# Fitting a minibinder to the chaperone SycN

How can a small protein grip a site that mixes exposed backbone, greasy side chains and charges? Backbone needs hydrogen-bond partners, nonpolar groups need cover from water, and charges need water or an opposite charge. The type III secretion chaperone SycN, from Hyphomicrobiales, poses this problem for an 84-residue minibinder. All structures and binding effects here are computed predictions, and none is measured.

Target: MAFSDRASQTIGLFAGSLGLSATPAADGSFSFAFERSGLLTLTASEDGERCLASLAKRPVRLDERVERRVIELAGPDPSTRRFLSAGLDRGGSVVVAVSIDDDELDLPILEACLQQLISAQSAIG

Starting binder: MVVFQIDDDDDDDDDDGRPFARLNILIIDDGRMFFFEVPFRSGDVDRAIDLFLDFIERIIPDLDDDFERRINSLLDIIRERFRR

Here is the predicted structure of the unmutated complex.
């Protein structure tokens, strides 16, 4: 699914603020790799109404402690009032994600969501 | 990927004292996004878990054994959290 023109422009500004380029993948998503923080992926919902911001990071060891932290953090986040989704990908990375309404998608919201996702990954380990 | 979101309403203790919660699963597989939500009370968590496993198996037909084991570990932790 593809982002709206406005959302694509916002994502381009976000990438530019990080010194990166915003080139969509074949599926329309945008990915940004950070050395320490992991792989940020922005994915449009099929109806175009929402953006999923997900951060994937491979833990040092994927064990029960990490799994419990994942479930512990999945839910409302008192610091940001956005619900945190948390889980795993096929490669064994821990994934944290937040959903952003398309009409709220702007640069400050993306920056805040990135910080929320980075903090969540740090708390999981 | 498979991610969970748990919306746990702990301030619903004025009713029968059992917490009411919503368990959401979001699956992104090959660029496709799938969403499934099951509301439940704590005594019904096993049924909710069974529904999620059925959903995951329908959406990801070639679920490898290692990934399935890890997903089941997460679901077991959810089950433990809501069992009285």

## 1. What does p.Val2Leu/p.Arg70Met do?

Binder Val2 hydrogen-bonds backbone to backbone with target Leu88, and helical Arg70 rests on target Leu62. The pair is predicted to impair binding. Met70 touches target Leu62, Leu88 and Gly92, but backbone bonds at binder positions 2 and 6 disappear, suggesting a loosened first strand.

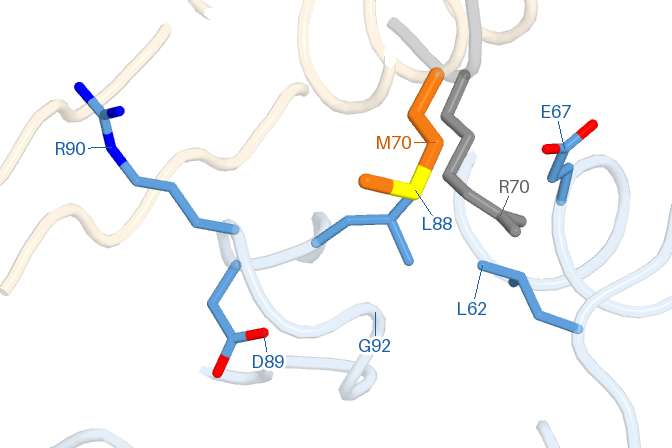
The p.Arg70Met edit near target Leu62, Leu88 and Gly92, with the old side chain gray, the new one orange and target residues blue. In every panel, a dashed line is a polar contact in that particular model; some don't hold up in repeat predictions, and the text doesn't count them.

## 2. How does p.Asp7Tyr/p.Phe67Ser fare?

Binder Asp7, in the first strand, touches target Phe83; helical Phe67 covers target Leu88, Asp89 and Arg90. This design ranks lower. Tyr7 adds contact with target Pro76, but Ser67 only grazes target Arg90 and binder Ile6 loses its backbone bond. Serine may be too small to cover this loop.

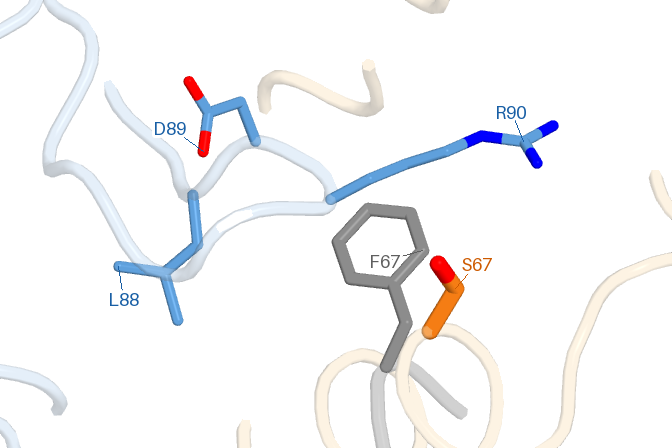
The p.Phe67Ser edit beside target Leu88, Asp89 and Arg90.

## 3. What about p.Val3Leu/p.Phe67His?

Binder Val3 sits against target Ser85, Ala86, Gly87 and Val95, while Phe67 covers the target's Leu88–Arg90 loop. Predicted binding is about unchanged. Leu3 keeps valine's partners and His67 retains only target Arg90. Nearby gains, including a hydrogen bond from binder Gln5 to target Ser85, may offset the losses.

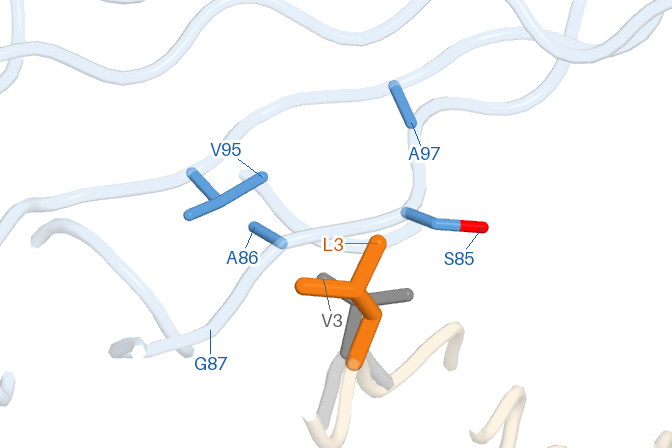
The p.Val3Leu edit beside target Ser85, Ala86, Gly87 and Val95.

## 4. What follows from p.Val3Met/p.Leu74Glu?

Binder Val3 contacts target Ser85–Gly87 and Val95; helical Leu74 lies against target Glu67, Ile71 and Leu88. The edits are predicted to destabilize the complex greatly. No reliable pose emerges. A carboxylate among nonpolar groups and beside another glutamate is a plausible cause, though Met3 may contribute.

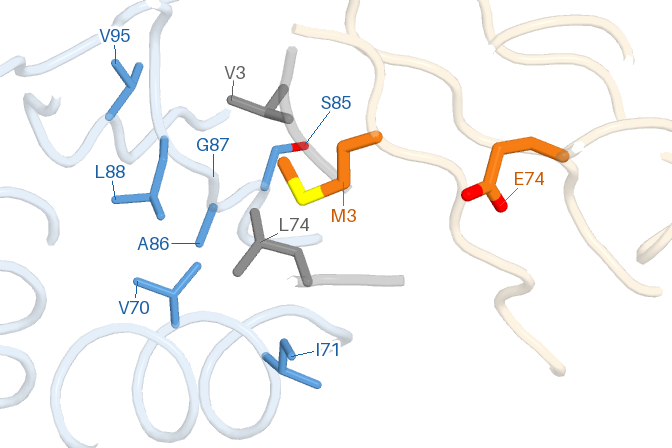
The p.Val3Met/p.Leu74Glu edits near target Ile71, Leu88 and Val95.

## 5. How does p.Ile28Val/p.Glu80Trp compare?

Binder Ile28, in the second strand, leans on target Leu52, and helical Glu80 forms a salt bridge with target Arg68. The pair is predicted to boost binding and becomes the best design so far. Val28 only brushes target Leu52, Trp80 has no lasting partner, and binder Asp7 leaves target Phe83, so the contacts do not explain the gain.

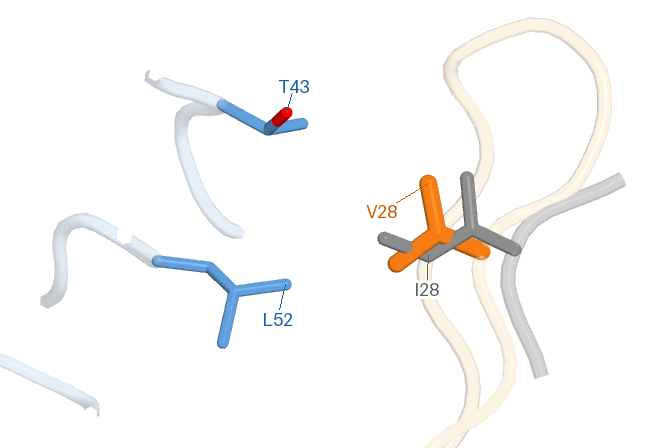
The p.Ile28Val edit near target Thr43 and Leu52.

## 6. What does p.Ile6Thr/p.Asp64Asn change?

Binder Ile6 shares a backbone hydrogen bond with target Ala74, and loop residue Asp64 now pairs with target Arg90. This design is expected to be a much weaker binder. Thr6 merely skims target Ile71, Ala74 and Gly75, while neutral Asn64 gives up the salt bridge. Either loss could matter.

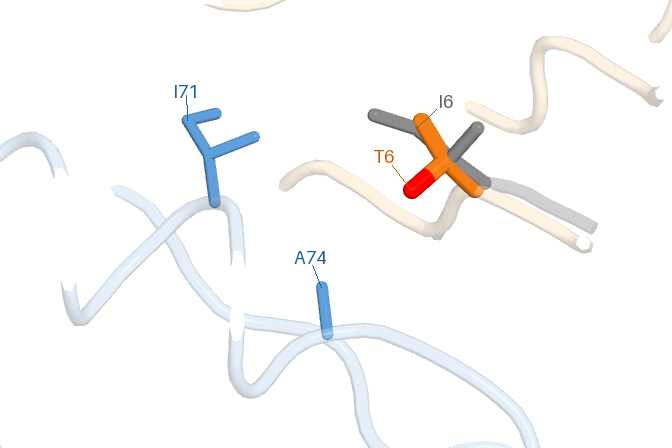
The p.Ile6Thr edit near target Ile71 and Ala74.

## 7. What comes of p.Gly31Ile/p.Met33Leu?

Binder loop residue Gly31 grazes target Met1 and Asp27; Met33, in the third strand, contacts target Thr43, Ser45 and Leu52. The design ranks far lower. Its placement is uncertain. Isoleucine may strain a turn suited to glycine, or branched leucine may fit less well than flexible methionine.

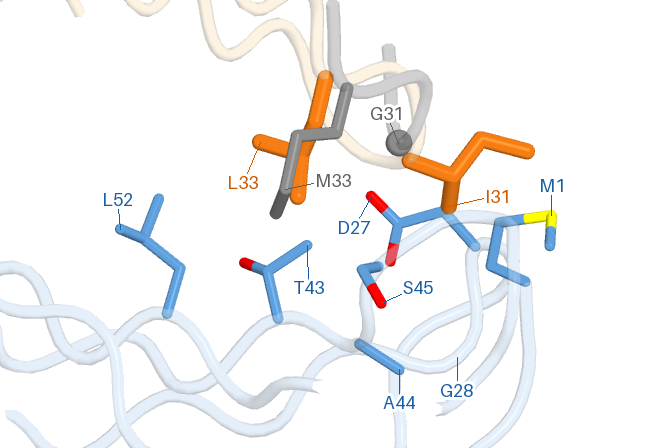
The p.Gly31Ile/p.Met33Leu edits, laid onto the earlier pose, near target Met1, Asp27, Thr43 and Leu52.

## 8. What happens with p.Phe4Ser/p.Arg70Ile?

Binder Phe4 bonds through its backbone to target Ala86, and Arg70 touches target Leu62. Together the edits are predicted to diminish binding sharply. The model cannot place this binder with confidence. Serine removes nonpolar bulk from the strand and isoleucine is less suited to a helix; either might be responsible.

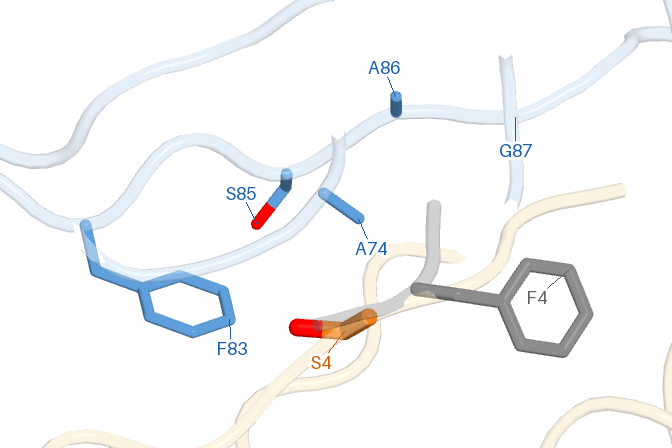
The p.Phe4Ser edit near target Ala74, Ala86 and Gly87.

## 9. Where does p.Gln5Val/p.Phe67Val rank?

Binder Gln5 lies on target Gly75 and Phe83, and Phe67 on target Leu88–Arg90. It ranks far lower, with no dependable pose. Valine shortens both side chains, perhaps leaving their partners out of reach.

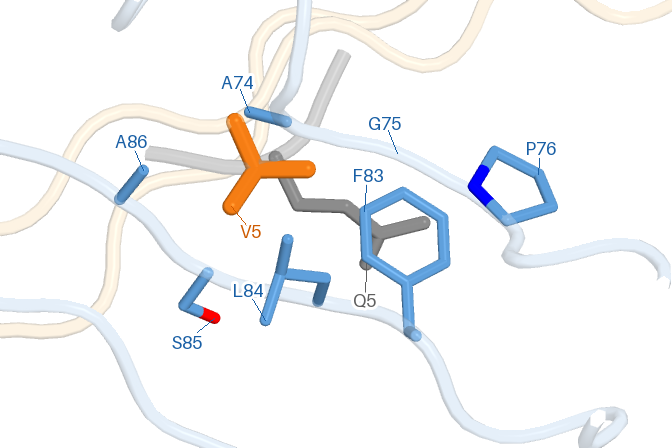
The p.Gln5Val edit near target Gly75, Phe83 and Ser85.

## 10. What is the effect of p.Val3Glu/p.Arg70Thr?

Binder Val3 nestles against target Ser85–Gly87 and Val95, while Arg70 meets target Leu62. The pair is predicted to impair binding severely. The arrangement of the complex is unresolved. Glu3 would bring charge into an uncharged patch, a likely penalty, although Thr70 also sacrifices reach.

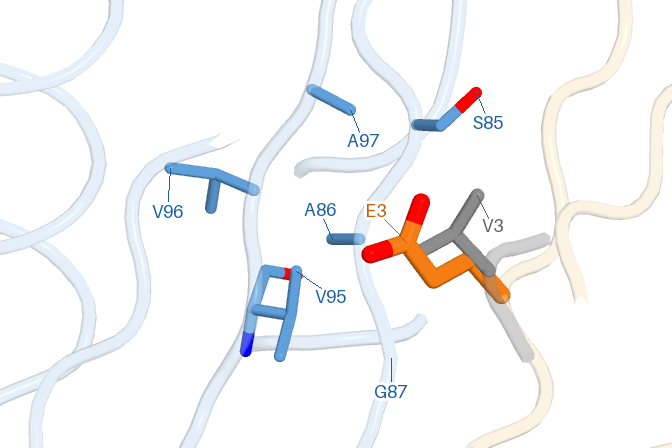
The p.Val3Glu edit near target Ala86, Gly87 and Val95.

## 11. How does p.Phe4Met/p.Phe67Met perform?

Binder Phe4 pairs with the backbone of target Ala86, and Phe67 covers target Leu88–Arg90. A much weaker binder is expected, and no clear pose is found. Methionine keeps both positions nonpolar, so the flat shape of one or both rings may matter.

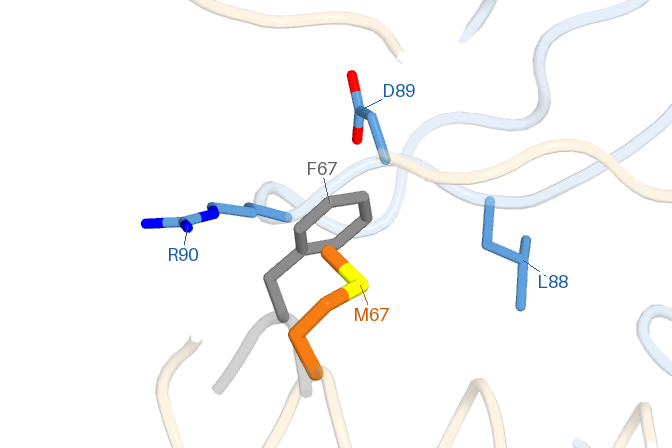
The p.Phe67Met edit beside target Leu88, Asp89 and Arg90.

## 12. What does p.Asp30Ala/p.Leu74Tyr bring?

Binder loop residue Asp30 brushes target Asp27; Leu74 fits among target Glu67, Val70, Ile71 and Leu88. The edits are predicted to destabilize the complex markedly. The docking is uncertain. Tyrosine may crowd leucine's space, or the binder's turn may depend on aspartate.

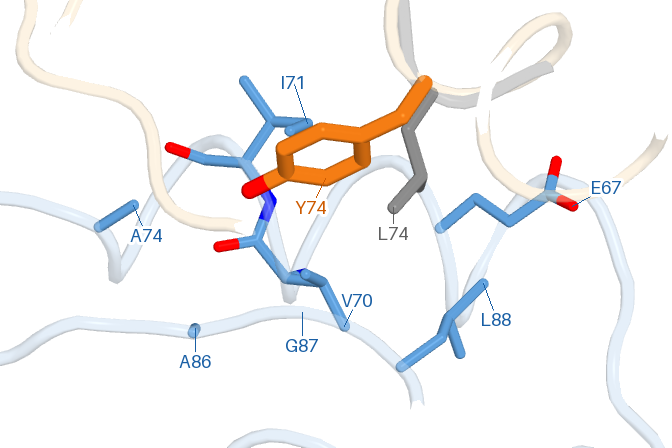
The p.Leu74Tyr edit, laid onto the earlier pose, near target Glu67, Val70, Ile71 and Leu88.

## 13. And p.Phe4Tyr/p.Asp30Leu?

Binder Phe4 makes its backbone bond to target Ala86, and Asp30 lightly touches target Asp27. This design ranks far lower and lacks a trustworthy pose. Tyrosine's hydroxyl may be hard to accommodate, but Asp30 is replaced here too, so the causes cannot be separated.

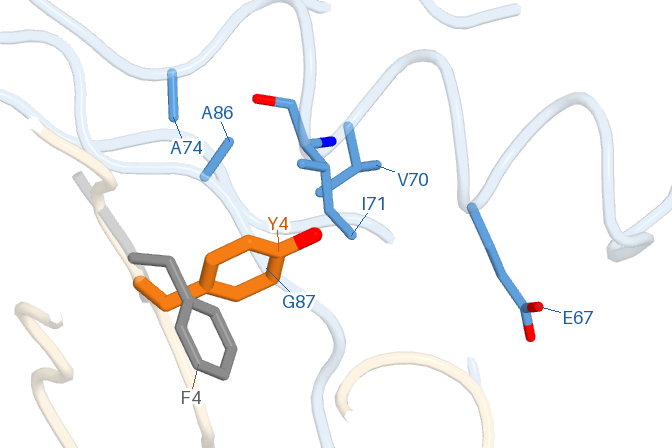
The p.Phe4Tyr edit near target Val70, Ile71, Ala74 and Ala86.

## 14. What results from p.Leu26Ile/p.Ser73Arg?

Binder Leu26, in the second strand, rests on target Leu52; helical Ser73 scarcely reaches target Glu67. The pair is predicted to improve binding and is carried forward as the best design so far. Ile26 keeps its partner, while Arg73 lies along target Glu67 and forms a salt bridge with it. That charge pairing plausibly helps, though neither edit is tested alone.

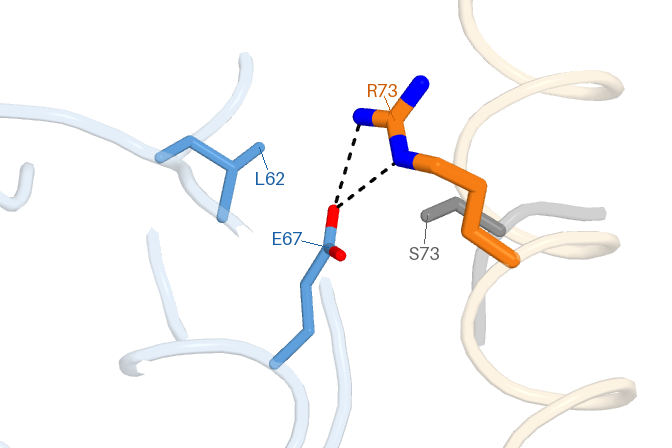
The p.Ser73Arg edit near target Leu62 and Glu67.

## 15. How does p.Val3Leu/p.Phe52Ile turn out?

Binder Val3 contacts target Ser85–Gly87 and Val95, whereas Phe52, in the first helix, has no steady target partner. The design ranks about the same and is not kept. Ile52 also makes no lasting contact, and Leu3 again preserves valine's partners, suggesting room for either side chain.

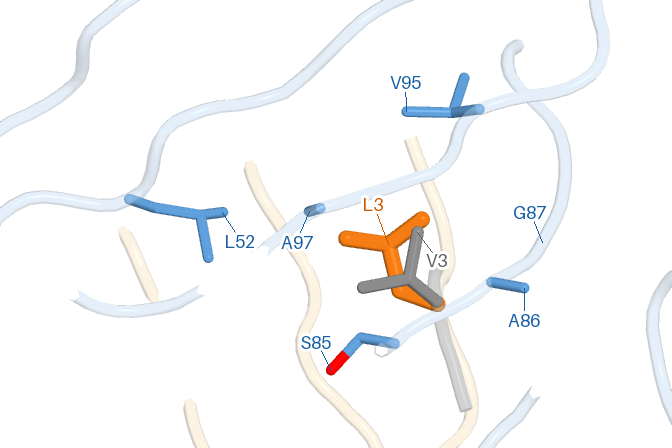
The p.Val3Leu edit near target Ala86, Gly87 and Val95.

## 16. What does p.Val2Ile/p.Met33Asn do?

Binder Val2 bonds to the backbone of target Leu88, and Met33 spans target Thr43, Ser45 and Leu52. The pair is predicted to diminish binding. Ile2 keeps the bond, while Asn33 trades methionine's packing for a hydrogen bond to the backbone of target Ala44, probably a poor exchange.

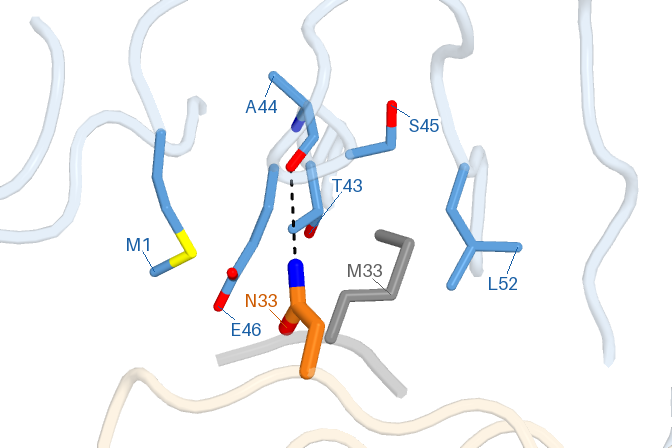
The p.Met33Asn edit near target Thr43, Ala44, Ser45 and Leu52.

## 17. What about p.Ala21Ser/p.Trp80Glu?

Neither binder Ala21, in the second strand, nor Trp80 touches the target steadily. The design is expected to be a weaker binder. Glu80 regains its salt bridge with target Arg68, and binder Arg32 gains one with target Glu46, but binder Asp64 loses target Arg90. Ser21 has no steady partner. Added salt bridges do not ensure a gain, and the cause remains unclear.

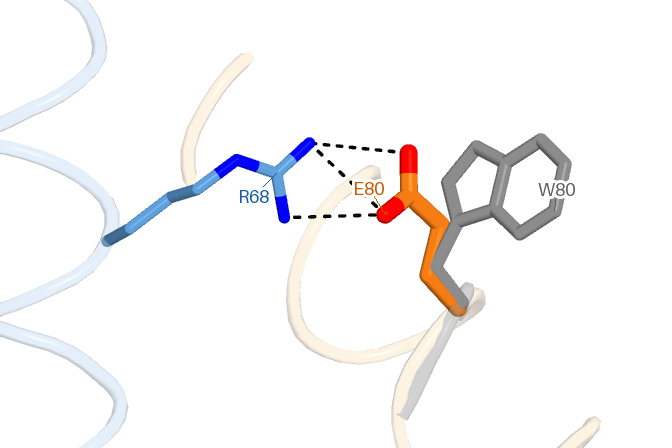
The p.Trp80Glu edit beside target Arg68.

## 18. How does p.Phe4Val/p.Arg32Lys fare?

Binder Phe4 bonds to the backbone of target Ala86; Arg32, in the third strand, grazes target Met1. This design ranks lower. Val4 keeps the backbone bond and Lys32 has no persistent contact. The missing ring may be the cost, though the lysine could contribute.

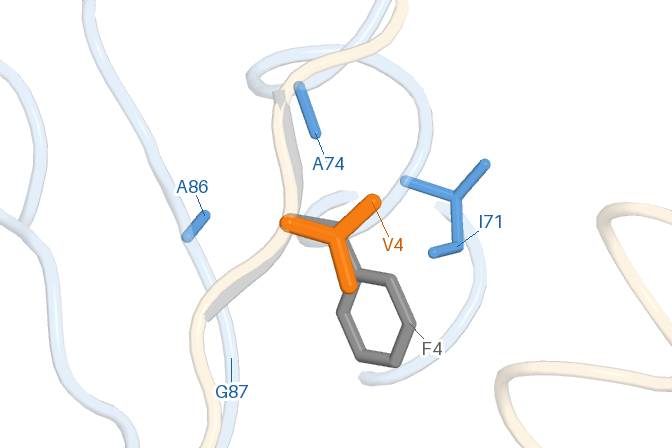
The p.Phe4Val edit near target Ile71, Ala74 and Ala86.

## What does this target want from a binder?

The best design overall is design 14, carrying p.Leu26Ile/p.Ile28Val/p.Ser73Arg/p.Glu80Trp. It ranks far higher than the start, with a confidently predicted interface.

Final binder: MVVFQIDDDDDDDDDDGRPFARLNIIIVDDGRMFFFEVPFRSGDVDRAIDLFLDFIERIIPDLDDDFERRINRLLDIIRWRFRR

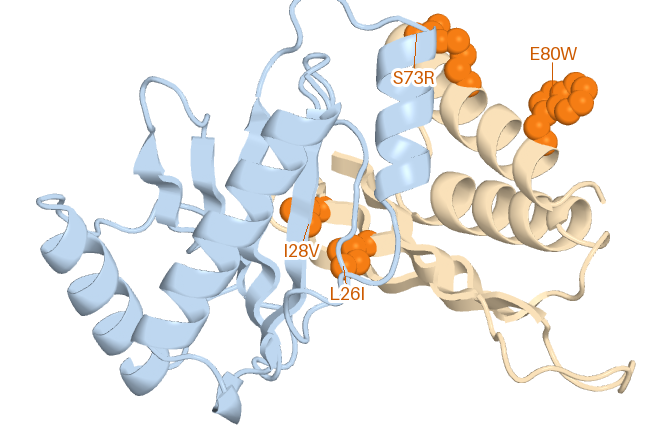
The final complex, with the target pale blue, the binder pale orange and side chains that differ from the start as orange spheres.

Because edits come in pairs, preferences at single positions are inferences. The predictions favor a first strand whose residues 2, 4 and 6 bond to the backbone of target Leu88, Ala86 and Ala74, with phenylalanine at 4, isoleucine at 6 and valine or leucine at 3. Nonpolar binder Met1, Ile26 and Met33 cover target Leu52.

Along the binder's second helix, they favor a ring at 67 over target Leu88–Arg90, arginine at 70 by target Leu62, and aliphatic Leu74, Ile77 and Ile78 against target Ile71. Binder Asp29 and Asp64 complement target Arg90, and binder Arg73 complements target Glu67.

The predictions argue against acidic side chains at binder positions 3 and 74, small ones at 67, and replacing Phe4, Met33 or the turn residues Asp30 and Gly31.